Editing an antibody against a TusA family sulfurtransferase

The target was a sulfurtransferase TusA family protein from Bacillales: MSEPTVTESVDARGSYCPGPLMELVKTIKSAQVGDVIEILSNDEGSAKDIPVWVKKMKHELVYRKKVNDYWKIAIRKKH

The starting antibody Fv, with its heavy (H:) and light (L:) chains each numbered sequentially: VH: EVQLLESGGGLVQPGGSLRLSCAASGFTVSNQLAAWVRQAPGKGLEWVSLLLPYTGKTYYADSVKGRFTISRDNSKNTLFLQMNRLRVEDTAVYFCVRAQSEKTWRLDLWGRGTLVTVSS VL: DIQMTQSPSTLSASVGDRVTMTCRASQTVLYFVAWYQQKPGKAPKLLIYQASNLLSGIPSRFSGSGSGTEFTLTISSLQPDDVATYYCQQSILNLTFGLGTKVEIK

The two are predicted to dock like this:
């Protein structure tokens, strides 16, 4: 089926936790409901923490996949 | 010996400007978290400005947004805070804060602070 | 914005007492809370990062716990050198500090 259109992609590679999560939290705060935010991270801790934060905040995890040596994580803002 | 040393504080009139400097010694870093935190006399700690590692994005407390600018000169291993249109409520000791290692996001390196007094 | 509420504002205890202070976040910060000690005229000193990790060189009588919205700093046996103001701080959105807990010896 169709893949969602990414509204904004944030490159947080090179940062360590909580840097990538902080970038995501700030980006979602200024986004519109329904927007899909992708974050790029090569920090394993951030790859674990982002899905946890997304679930606790009741947003939607669209995908979380490892590409070579980094993660692509996409979130849909639900509220 | 690893140290941060702030300078550039002093007495300034409302509406004036100051530029604070924060020099690192005993180590060289290029892509670490950097921040300014202030403390008004007898009050608690208040973050002022934040410079994120790698992305270089800057953030400011609402109370200083539009008036203060954080920057870094990596060739001089120095962090700056440009403070414009100063107000009496900006009176505080200003601390420079940096992570000691670029591979950790721990705010474990603090300067001794520099006093800024805004008074007519 | 995330607000950090510390309690109590002042805590008096005797040498040797177990001392606990709390910090509450207005929304989840996961485990991204740090605790600082500040003595008069000095810069703050990092004690604990990521809620429960004791920084190297800090006495083992200090410990931290919590996740989500509620966090505690504990001093297992209060010493005179521990008289200070303690601040919690979140780092998930910005670097918001609590207002501090001042610890005194009776």
């Amino acid at each position: 089926m169709s893949e969602p259109t990414v509204t904004e992609s944030v490159d947080a590679r090179g940062s360590y936790c909580p840097g990538p999560l902080m970038e995501l939290v700030k980006t979602i705060k200024s986004a519109q409901v329904g927007d899909v935010i992708e974050i790029l991270s090569n920090d394993e801790g951030s790859a674990k923490d982002i899905p946890v934060w997304v679930k606790k905040m009741k947003h939607e995890l669209v995908y979380r996949k490892k590409v070579n040596d980094y993660w692509k994580i996409a979130i849909r803002k639900k509220h | 010996e690893v140290q941060l040393l702030e300078s550039g504080g002093g007495l300034v009139q409302p509406g004036g400007s100051l530029r604070l400097s924060c020099a690192a010694s005993g180590f060289t870093v290029s892509n670490q978290l950097a921040a300014w935190v202030r403390q008004a006399p007898g009050k608690g700690l208040e973050w002022v400005s934040l410079l994120l590692p790698y992305t270089g994005k800057t953030y400011y407390a609402d109370s200083v947004k539009g008036r203060f600018t954080i920057s870094r000169d990596n060739s001089k291993n120095t962090l700056f805070l440009q403070m414009n249109r100063l107000r009496v409520e900006d009176t505080a000791v200003y601390f420079c804060v940096r992570a000691q290692s670029e591979k950790t996001w721990r705010l474990d390196l603090w300067g001794r602070g520099t006093l800024v007094t805004v008074s007519s | 914005d995330i607000q950090m509420t510390q309690s109590p504002s002042t805590l008096s205890a005797s040498v040797g007492d177990r001392v606990t202070m709390t910090c509450r976040a207005s929304q989840t910060v996961l485990y991204f809370v740090a605790w600082y000690q500040q003595k008069p005229g000095k810069a703050p000193k990092l004690l604990i990062y990521q809620a429960s990790n004791l920084l190297s060189g800090i006495p083992s009588r200090f410990s931290g716990s919590g996740s989500g919205t509620e966090f505690t700093l504990t001093i297992s046996s209060l010493q005179p050198d521990d008289v200070a103001t303690y601040y919690c701080q979140q780092s998930i959105l910005n670097l918001t500090f609590g207002l501090g807990t001042k610890v005194e010896i009776k």

Every structure and outcome here came from computational prediction, and none from an assay.

1. Benchmarked against the starting design, the H:p.Lys57Arg/H:p.Glu102Lys/H:p.Lys103Gly/H:p.Thr104Asn mutant ranked higher for predicted binding. In CDR-H2, H:Arg57 kept the lysine's packing and salt bridge with the target's Glu23 and added a hydrogen bond to the backbone of its Asp11. Arginine's broad guanidinium group can serve two partners at once, which may have helped, though no edit was tested alone. The three CDR-H3 positions at most brushed the target's Tyr16 and Cys17. All four edits were carried forward in the running best.

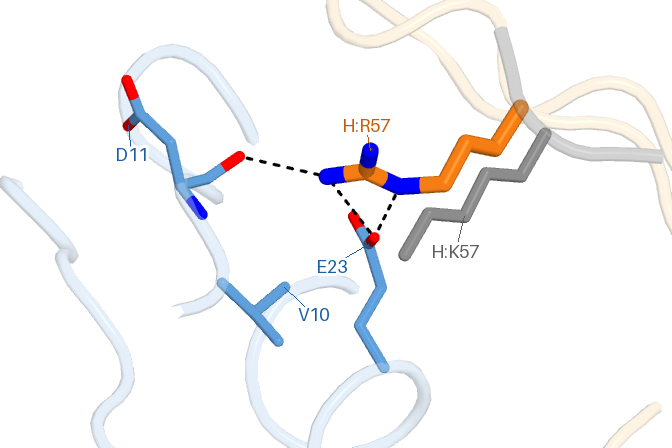
H:p.Lys57Arg near the target's Val10, Asp11 and Glu23, with the old side chain gray, the new one orange and target residues blue. The close-ups each come from a single predicted structure, whose polar contacts are dashed; a bond that most other predictions lack is treated as absent in the text.

2. H:p.Thr55Gly/L:p.Tyr31Gly/L:p.Phe32Ile/L:p.Ile92Phe left the predicted hold on the target far looser than that of the running best, with no reliable bound structure. Previously, H:Thr55 had rested on the target's Ala12, L:Tyr31 had hydrogen-bonded to Asp49, L:Phe32 had covered Pro18 and Asp49, and L:Ile92 had met Leu21 and Trp53. Stripping two side chains and reshaping two others may have disturbed too much of the fit at once.

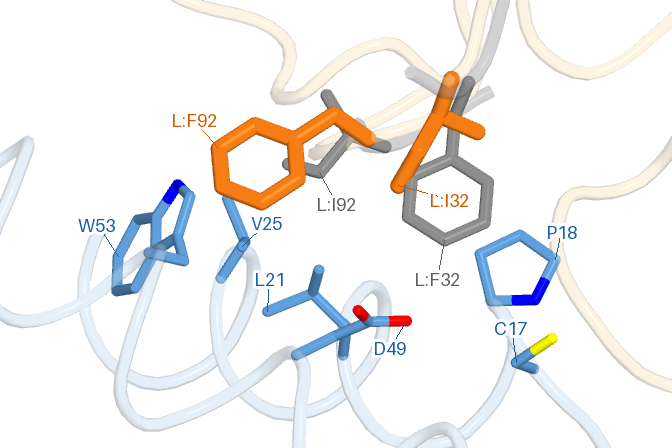
L:p.Ile92Phe and L:p.Phe32Ile, overlaid on the earlier pose, near the target's Pro18, Leu21, Asp49 and Trp53.

3. For mutant H:p.Trp105Tyr/L:p.Leu95Ile, predicted affinity was far lower than for the running best. The complex could not be modelled with confidence. H:Trp105, in CDR-H3, had lain across the target's Pro18, Gly19 and Met22, where a loop runs into a helix, while L:Leu95 in CDR-L3 had made no lasting contact. The tryptophan was the likelier loss, although this pair could not settle the matter.

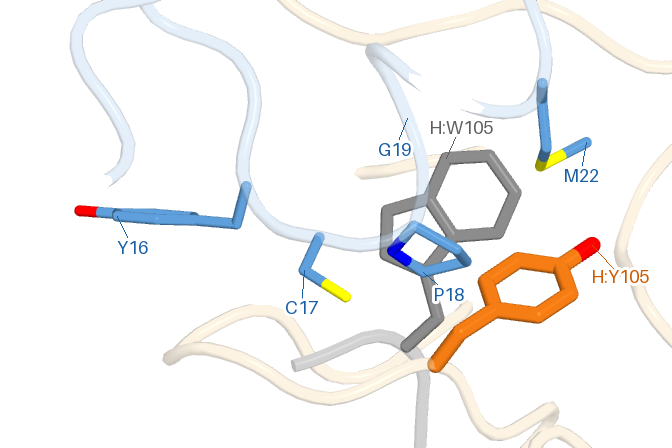
H:p.Trp105Tyr near the target's Pro18, Gly19 and Met22.

4. Set against the running best, H:p.Trp105Tyr alone ranked far lower for predicted binding. Tyrosine still touched the target's Pro18, Gly19 and Met22, and the only contact lost was the hydrogen bond from H:Arg57 to the target's Asp11 backbone. That hardly explains so large a drop. Glycine has no side chain, so the helix offers a flat patch here, which tryptophan's two fused rings probably covered better than a single ring could.

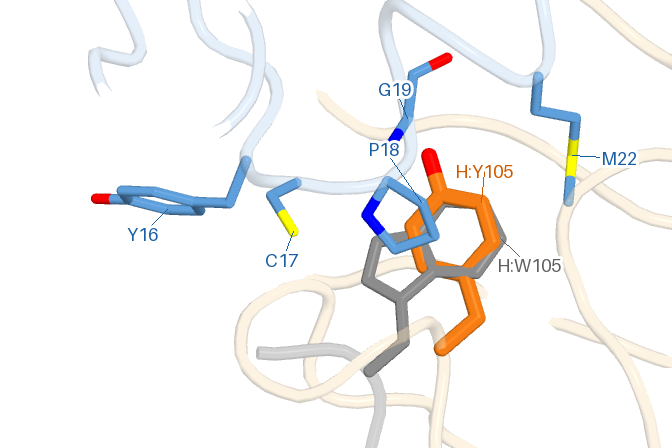
H:p.Trp105Tyr as a single edit, beside the target's Cys17, Pro18, Gly19 and Met22.

5. L:p.Ile92Met/L:p.Leu93Asp tightened the modelled hold on the target relative to the running best. In CDR-L3, L:Met92 sat against the target's Leu21 and Trp53, just as isoleucine had. L:Leu93 had leaned on the target's Val25 and Lys26, whereas aspartate kept the Val25 contact and formed salt bridges with Lys26 and Lys29. Those lysines lie one helical turn apart, within reach of a single carboxylate, making charge pairing a plausible source of the gain. Both edits joined the running best.

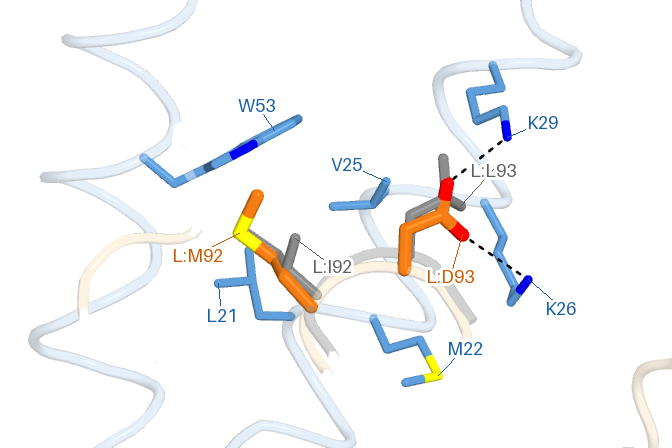
L:p.Leu93Asp and L:p.Ile92Met near the target's Leu21, Val25, Lys26, Lys29 and Trp53.

6. With H:p.Lys102Arg/H:p.Gly103Pro/H:p.Asn104Leu/L:p.Tyr31Asp, expected affinity fell far below that of the running best. H:Arg102 gained packing on the target's Tyr16 and a salt bridge with Asp43, but H:Pro103 and H:Leu104 lost their predecessors' faint contacts. H:Trp105 also lost its contact with the target's Gly19 and a hydrogen bond to the Tyr16 backbone, perhaps because proline reshaped the loop. In CDR-L1, L:Asp31 gave up the tyrosine's bond to the target's Asp49, whose like charge may have repelled it.

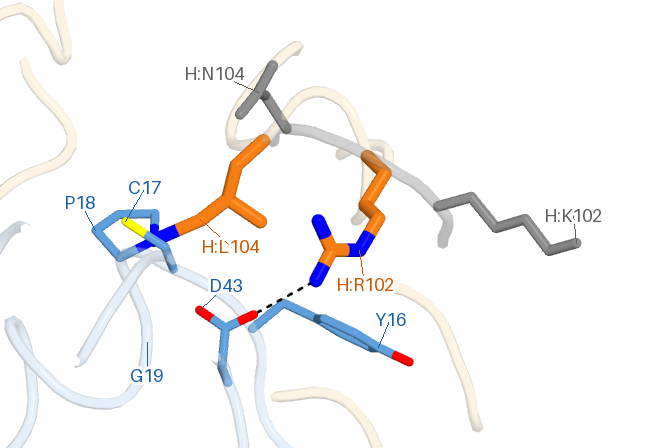
H:p.Lys102Arg and H:p.Asn104Leu, with the old binder overlaid on the new pose, near the target's Tyr16, Gly19 and Asp43.

7. Compared with the running best, the L:p.Thr28Asn/L:p.Tyr31Trp mutant placed far lower for predicted binding. Both edits lay in CDR-L1, facing a target helix. L:Thr28 had packed against the target's Lys56, while asparagine only grazed Lys56 and Met57. L:Trp31 settled on the target's Val52, abandoning the packing and hydrogen bond with Asp49. The larger ring lacks tyrosine's hydroxyl, a natural partner for a carboxylate, though either edit could have contributed.

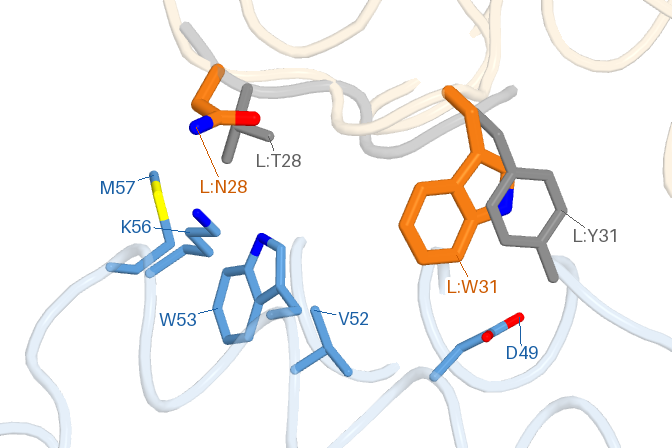
L:p.Thr28Asn and L:p.Tyr31Trp near the target's Asp49, Val52, Lys56 and Met57.

8. L:p.Leu30Ile/L:p.Tyr31Lys made the computed hold looser than that of the running best. L:Ile30 kept the leucine's contact with the target's Trp53 but not with Lys56. Lysine might seem a good match for the target's Asp49, yet L:Lys31 found no stable partner. Elsewhere, H:Leu50 left the target's Met22, L:Asn94 lost its hydrogen bond to Lys26, and L:Asp93 traded its Lys26 salt bridge for a backbone hydrogen bond. The disturbance seemed to spread well beyond CDR-L1.

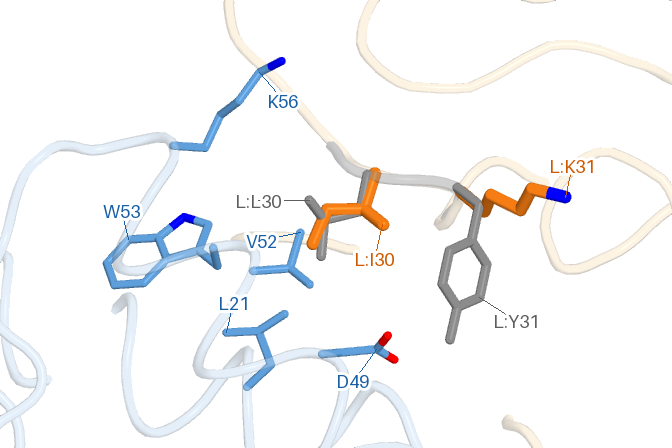
L:p.Leu30Ile and L:p.Tyr31Lys near the target's Asp49, Trp53 and Lys56.

9. For mutant L:p.Met92Val, predicted affinity was higher than for the running best. Valine kept the methionine's contact with the target's Leu21 and dropped the one with Trp53, while L:Leu30 gained packing on the target's Asp49. The contacts alone do not explain the improvement. A compact, branched side chain has less freedom to lose on binding than methionine and may have let the light chain seat better. This edit was carried forward.

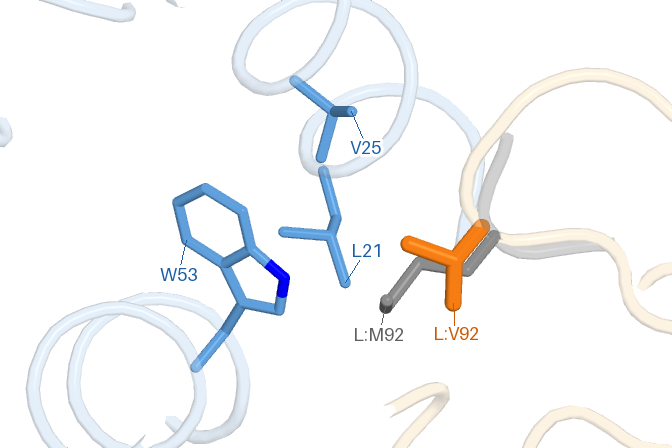
L:p.Met92Val near the target's Leu21, Val25 and Trp53.

10. Benchmarked against the running best, H:p.Asn104Thr/L:p.Asp93Leu ranked far lower for predicted binding and gave no dependable pose. H:Asn104 had only skimmed the target's Cys17, but L:Asp93 had paired with its Lys26 and Lys29, which uncharged leucine cannot do. That made the aspartate the likelier loss. Still, both edits restored starting residues that had once supported a modelled complex, so the missing salt bridges may not be the whole story.

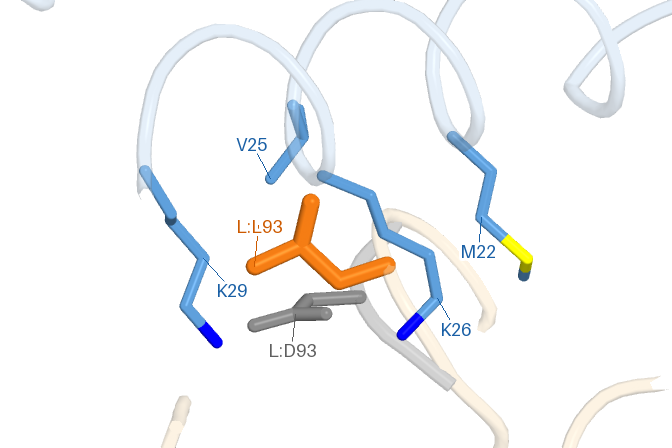
L:p.Asp93Leu, overlaid on the earlier pose, near the target's Val25, Lys26 and Lys29.

11. H:p.Trp105Phe/L:p.Asn94Ile left the predicted grip much looser than that of the running best. H:Phe105 still reached the target's Pro18 and Met22 but no longer Gly19. In CDR-L3, L:Ile94 replaced the asparagine's hydrogen bond to the target's Lys26 with packing on Met22 and Lys26. The result echoed the tyrosine mutants in suggesting that one ring is too little at H:105, although the lost hydrogen bond may also have counted.

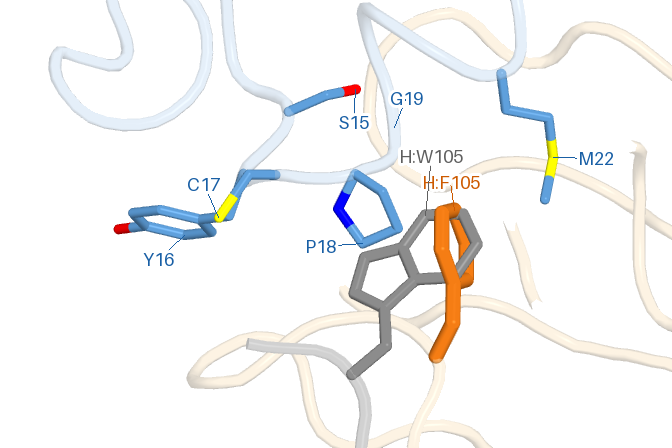
H:p.Trp105Phe near the target's Pro18, Gly19 and Met22.

12. Mutant H:p.Leu52Val/H:p.Tyr54Asn/L:p.Phe32Arg/L:p.Ser91Asn had a far lower expected affinity than the running best, and its placement on the target was uncertain. H:Leu52 and H:Tyr54 had rested on the target's Glu23 and Gly14, and both were shortened. L:Ser91 had only brushed the target's Pro18 and Met22. L:Phe32 had covered the target's Cys17, Pro18, Leu21 and Asp49, a mostly nonpolar patch that may suit arginine poorly despite its one acid. No single edit could be blamed.

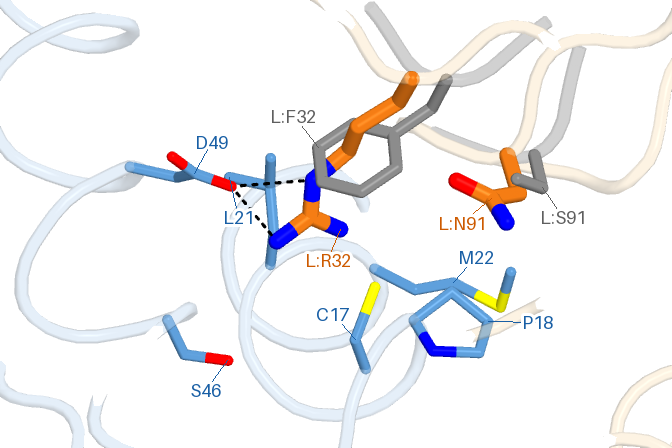
L:p.Phe32Arg and L:p.Ser91Asn near the target's Cys17, Pro18, Leu21, Met22 and Asp49.

13. Next to the running best, H:p.Arg57Met/L:p.Phe32His/L:p.Gln50Phe/L:p.Asp93Trp ranked far lower for predicted binding, without a trustworthy complex. L:His32 altered the ring over the target's Pro18, and L:Phe50 added bulk in CDR-L2, where glutamine had scarcely reached the target's Cys17. The other two edits removed the charges that had paired with the target's Glu23, Lys26 and Lys29. Giving up those salt bridges along one helix was a plausible cause, though an unproven one.

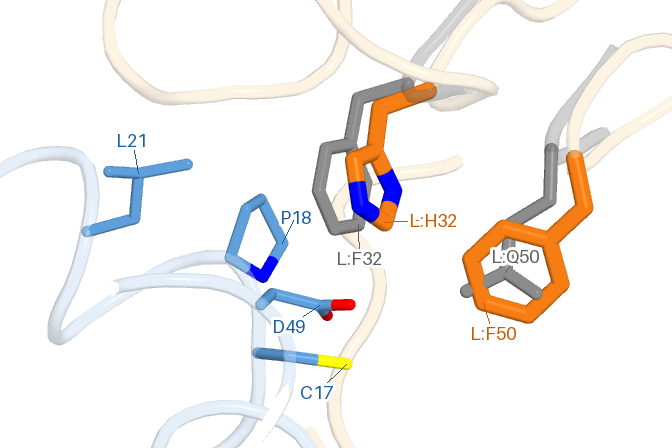
L:p.Phe32His and L:p.Gln50Phe, overlaid on the earlier pose, near the target's Cys17, Pro18, Leu21 and Asp49.

14. H:p.Leu50Val/H:p.Tyr54Arg/H:p.Tyr59Leu/H:p.Gly103Ala greatly loosened the modelled hold relative to the running best, and no convincing pose emerged. In CDR-H2, H:Leu50 and H:Tyr59 had shared the target's Met22, with the tyrosine also touching Lys26, so smaller replacements may have left gaps. H:Arg54 removed the ring from the target's Gly14 and brought a positive charge close to its Arg13. H:Gly103 had made only glancing contacts with the target's Tyr16 and Cys17. These effects could not be separated.

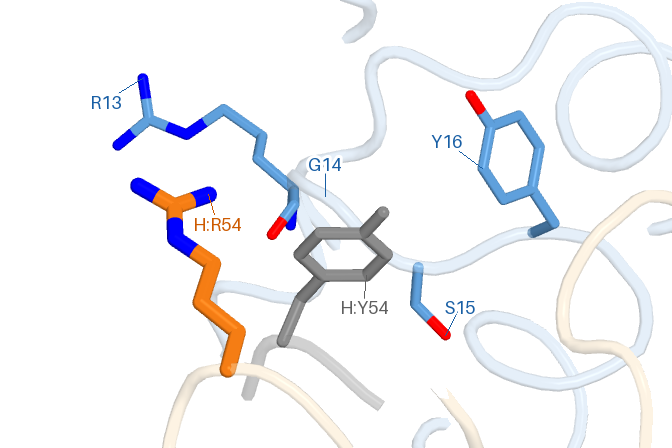
H:p.Tyr54Arg, overlaid on the earlier pose, near the target's Arg13, Gly14, Ser15 and Tyr16.

15. For H:p.Leu52Phe/H:p.Thr55Ile/L:p.Thr28Ser/L:p.Asn94Thr, predicted affinity came out below that of the running best. H:Phe52 spread from the target's Glu23 onto Gly19 and Met22, H:Ile55 shifted from Ala12 to Asp11, and H:Trp105 gained packing and a backbone hydrogen bond with Cys17. However, H:Leu50 lost the target's Met22, and the light chain slackened. L:Ser28 and L:Thr94 barely reached the target, L:Leu30 left its Asp49, and the salt bridge from L:Asp93 to Lys26 gave way to a backbone hydrogen bond. The new contacts apparently did not repay those losses.

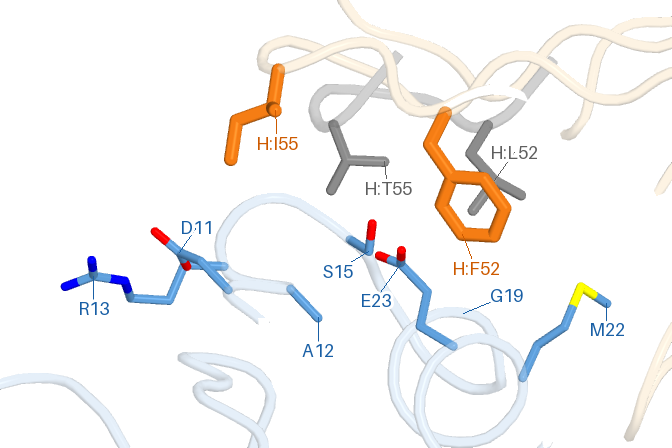
H:p.Leu52Phe and H:p.Thr55Ile near the target's Asp11, Ala12, Gly19, Met22 and Glu23.

16. Benchmarked against the running best, the H:p.Ser101Asn/L:p.Phe32His mutant ranked about equally for predicted binding. Where serine had grazed the target's Tyr16, H:Asn101 hydrogen-bonded to the backbone of Gly14 and Tyr16. L:His32 stayed on the target's Pro18 and hydrogen-bonded to Asp49, but lost Cys17 and Leu21. H:Tyr54, H:Thr55 and H:Arg57 picked up the target's Ser15, Glu23 and Thr27, respectively. New polar bonds may simply have offset lost packing, and neither edit was kept.

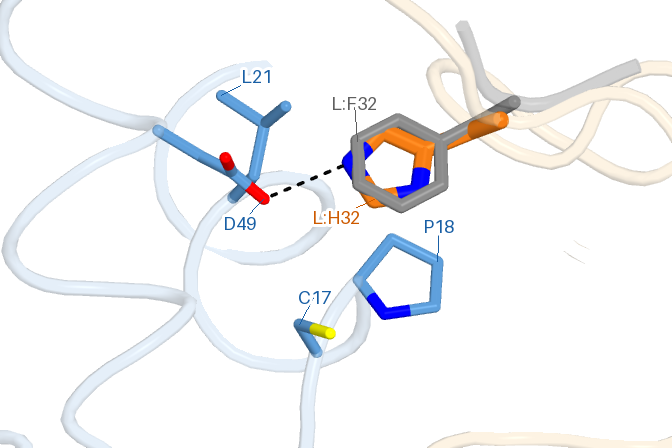
L:p.Phe32His near the target's Cys17, Pro18, Leu21 and Asp49.

17. L:p.Phe32His/L:p.Val92Ile left the predicted hold much as it was in the running best. Histidine made the same trade as before, and L:Ile92 touched the target's Leu21 just as valine had. The same three CDR-H2 contacts appeared, while H:Leu50 lost the target's Met22 and L:Thr28 lost Met57. Two level results suggested that L:32 tolerates a polar ring, and that histidine was not the main trouble in mutant 13. The running best stayed unchanged.

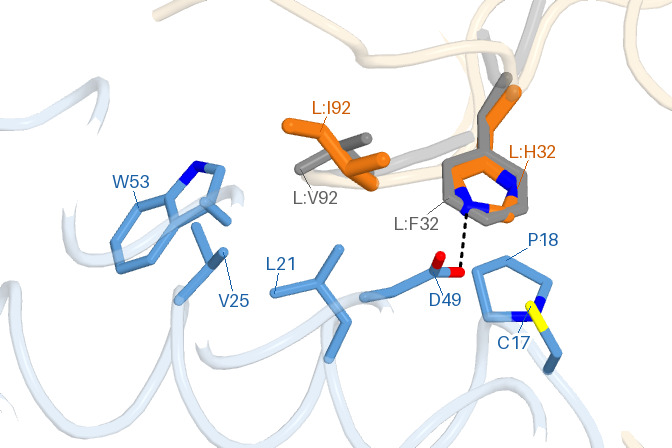
L:p.Phe32His and L:p.Val92Ile near the target's Pro18, Leu21, Val25, Asp49 and Trp53.

The best design overall was mutant 9, which ranked far above the start for predicted binding and had a confidently modelled interface. Relative to the start, it carried H:p.Lys57Arg/H:p.Glu102Lys/H:p.Lys103Gly/H:p.Thr104Asn/L:p.Ile92Val/L:p.Leu93Asp.

Its sequence was: VH: EVQLLESGGGLVQPGGSLRLSCAASGFTVSNQLAAWVRQAPGKGLEWVSLLLPYTGRTYYADSVKGRFTISRDNSKNTLFLQMNRLRVEDTAVYFCVRAQSKGNWRLDLWGRGTLVTVSS VL: DIQMTQSPSTLSASVGDRVTMTCRASQTVLYFVAWYQQKPGKAPKLLIYQASNLLSGIPSRFSGSGSGTEFTLTISSLQPDDVATYYCQQSVDNLTFGLGTKVEIK

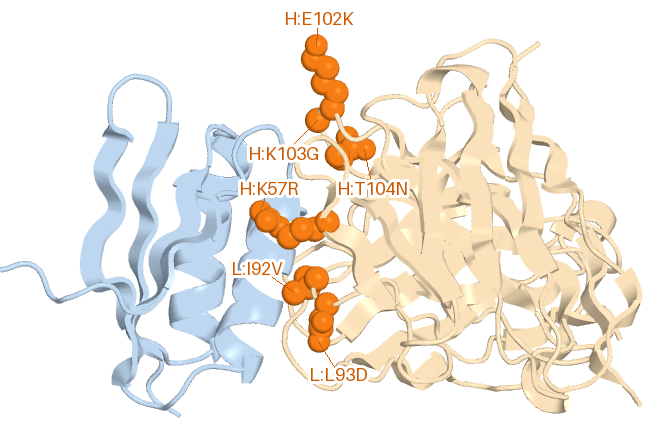
The whole final complex, with the target pale blue, the binder pale orange and side chains that differ from the start as orange spheres.

For this target, the predictions favor a binder that covers the nonpolar patch around Pro18, Gly19, Leu21 and Met22 and matches the charges beside it. The clearest preferences, each backed by a single edit, were tryptophan over tyrosine at H:105 and compact valine over methionine at L:92, where isoleucine also seemed acceptable. Combined edits pointed to arginine at H:57 for the target's Glu23 and Asp11 backbone, aspartate at L:93 for its Lys26 and Lys29, and asparagine at L:94 for Lys26. They also favored tyrosine at L:31 against the target's Asp49 and a ring at L:32, either phenylalanine or histidine. H:Leu50, H:Leu52, H:Tyr54 and H:Tyr59 supplied the surrounding packing, with L:Thr28 and L:Leu30 on the target's Trp53 to Met57 stretch.

The predictions argue against shrinking H:Trp105, replacing L:Tyr31, or swapping the charges at H:57 and L:93 for hydrophobic side chains, although only the first was tested in isolation. New contacts were a poor guide on their own when they came at the expense of these established ones.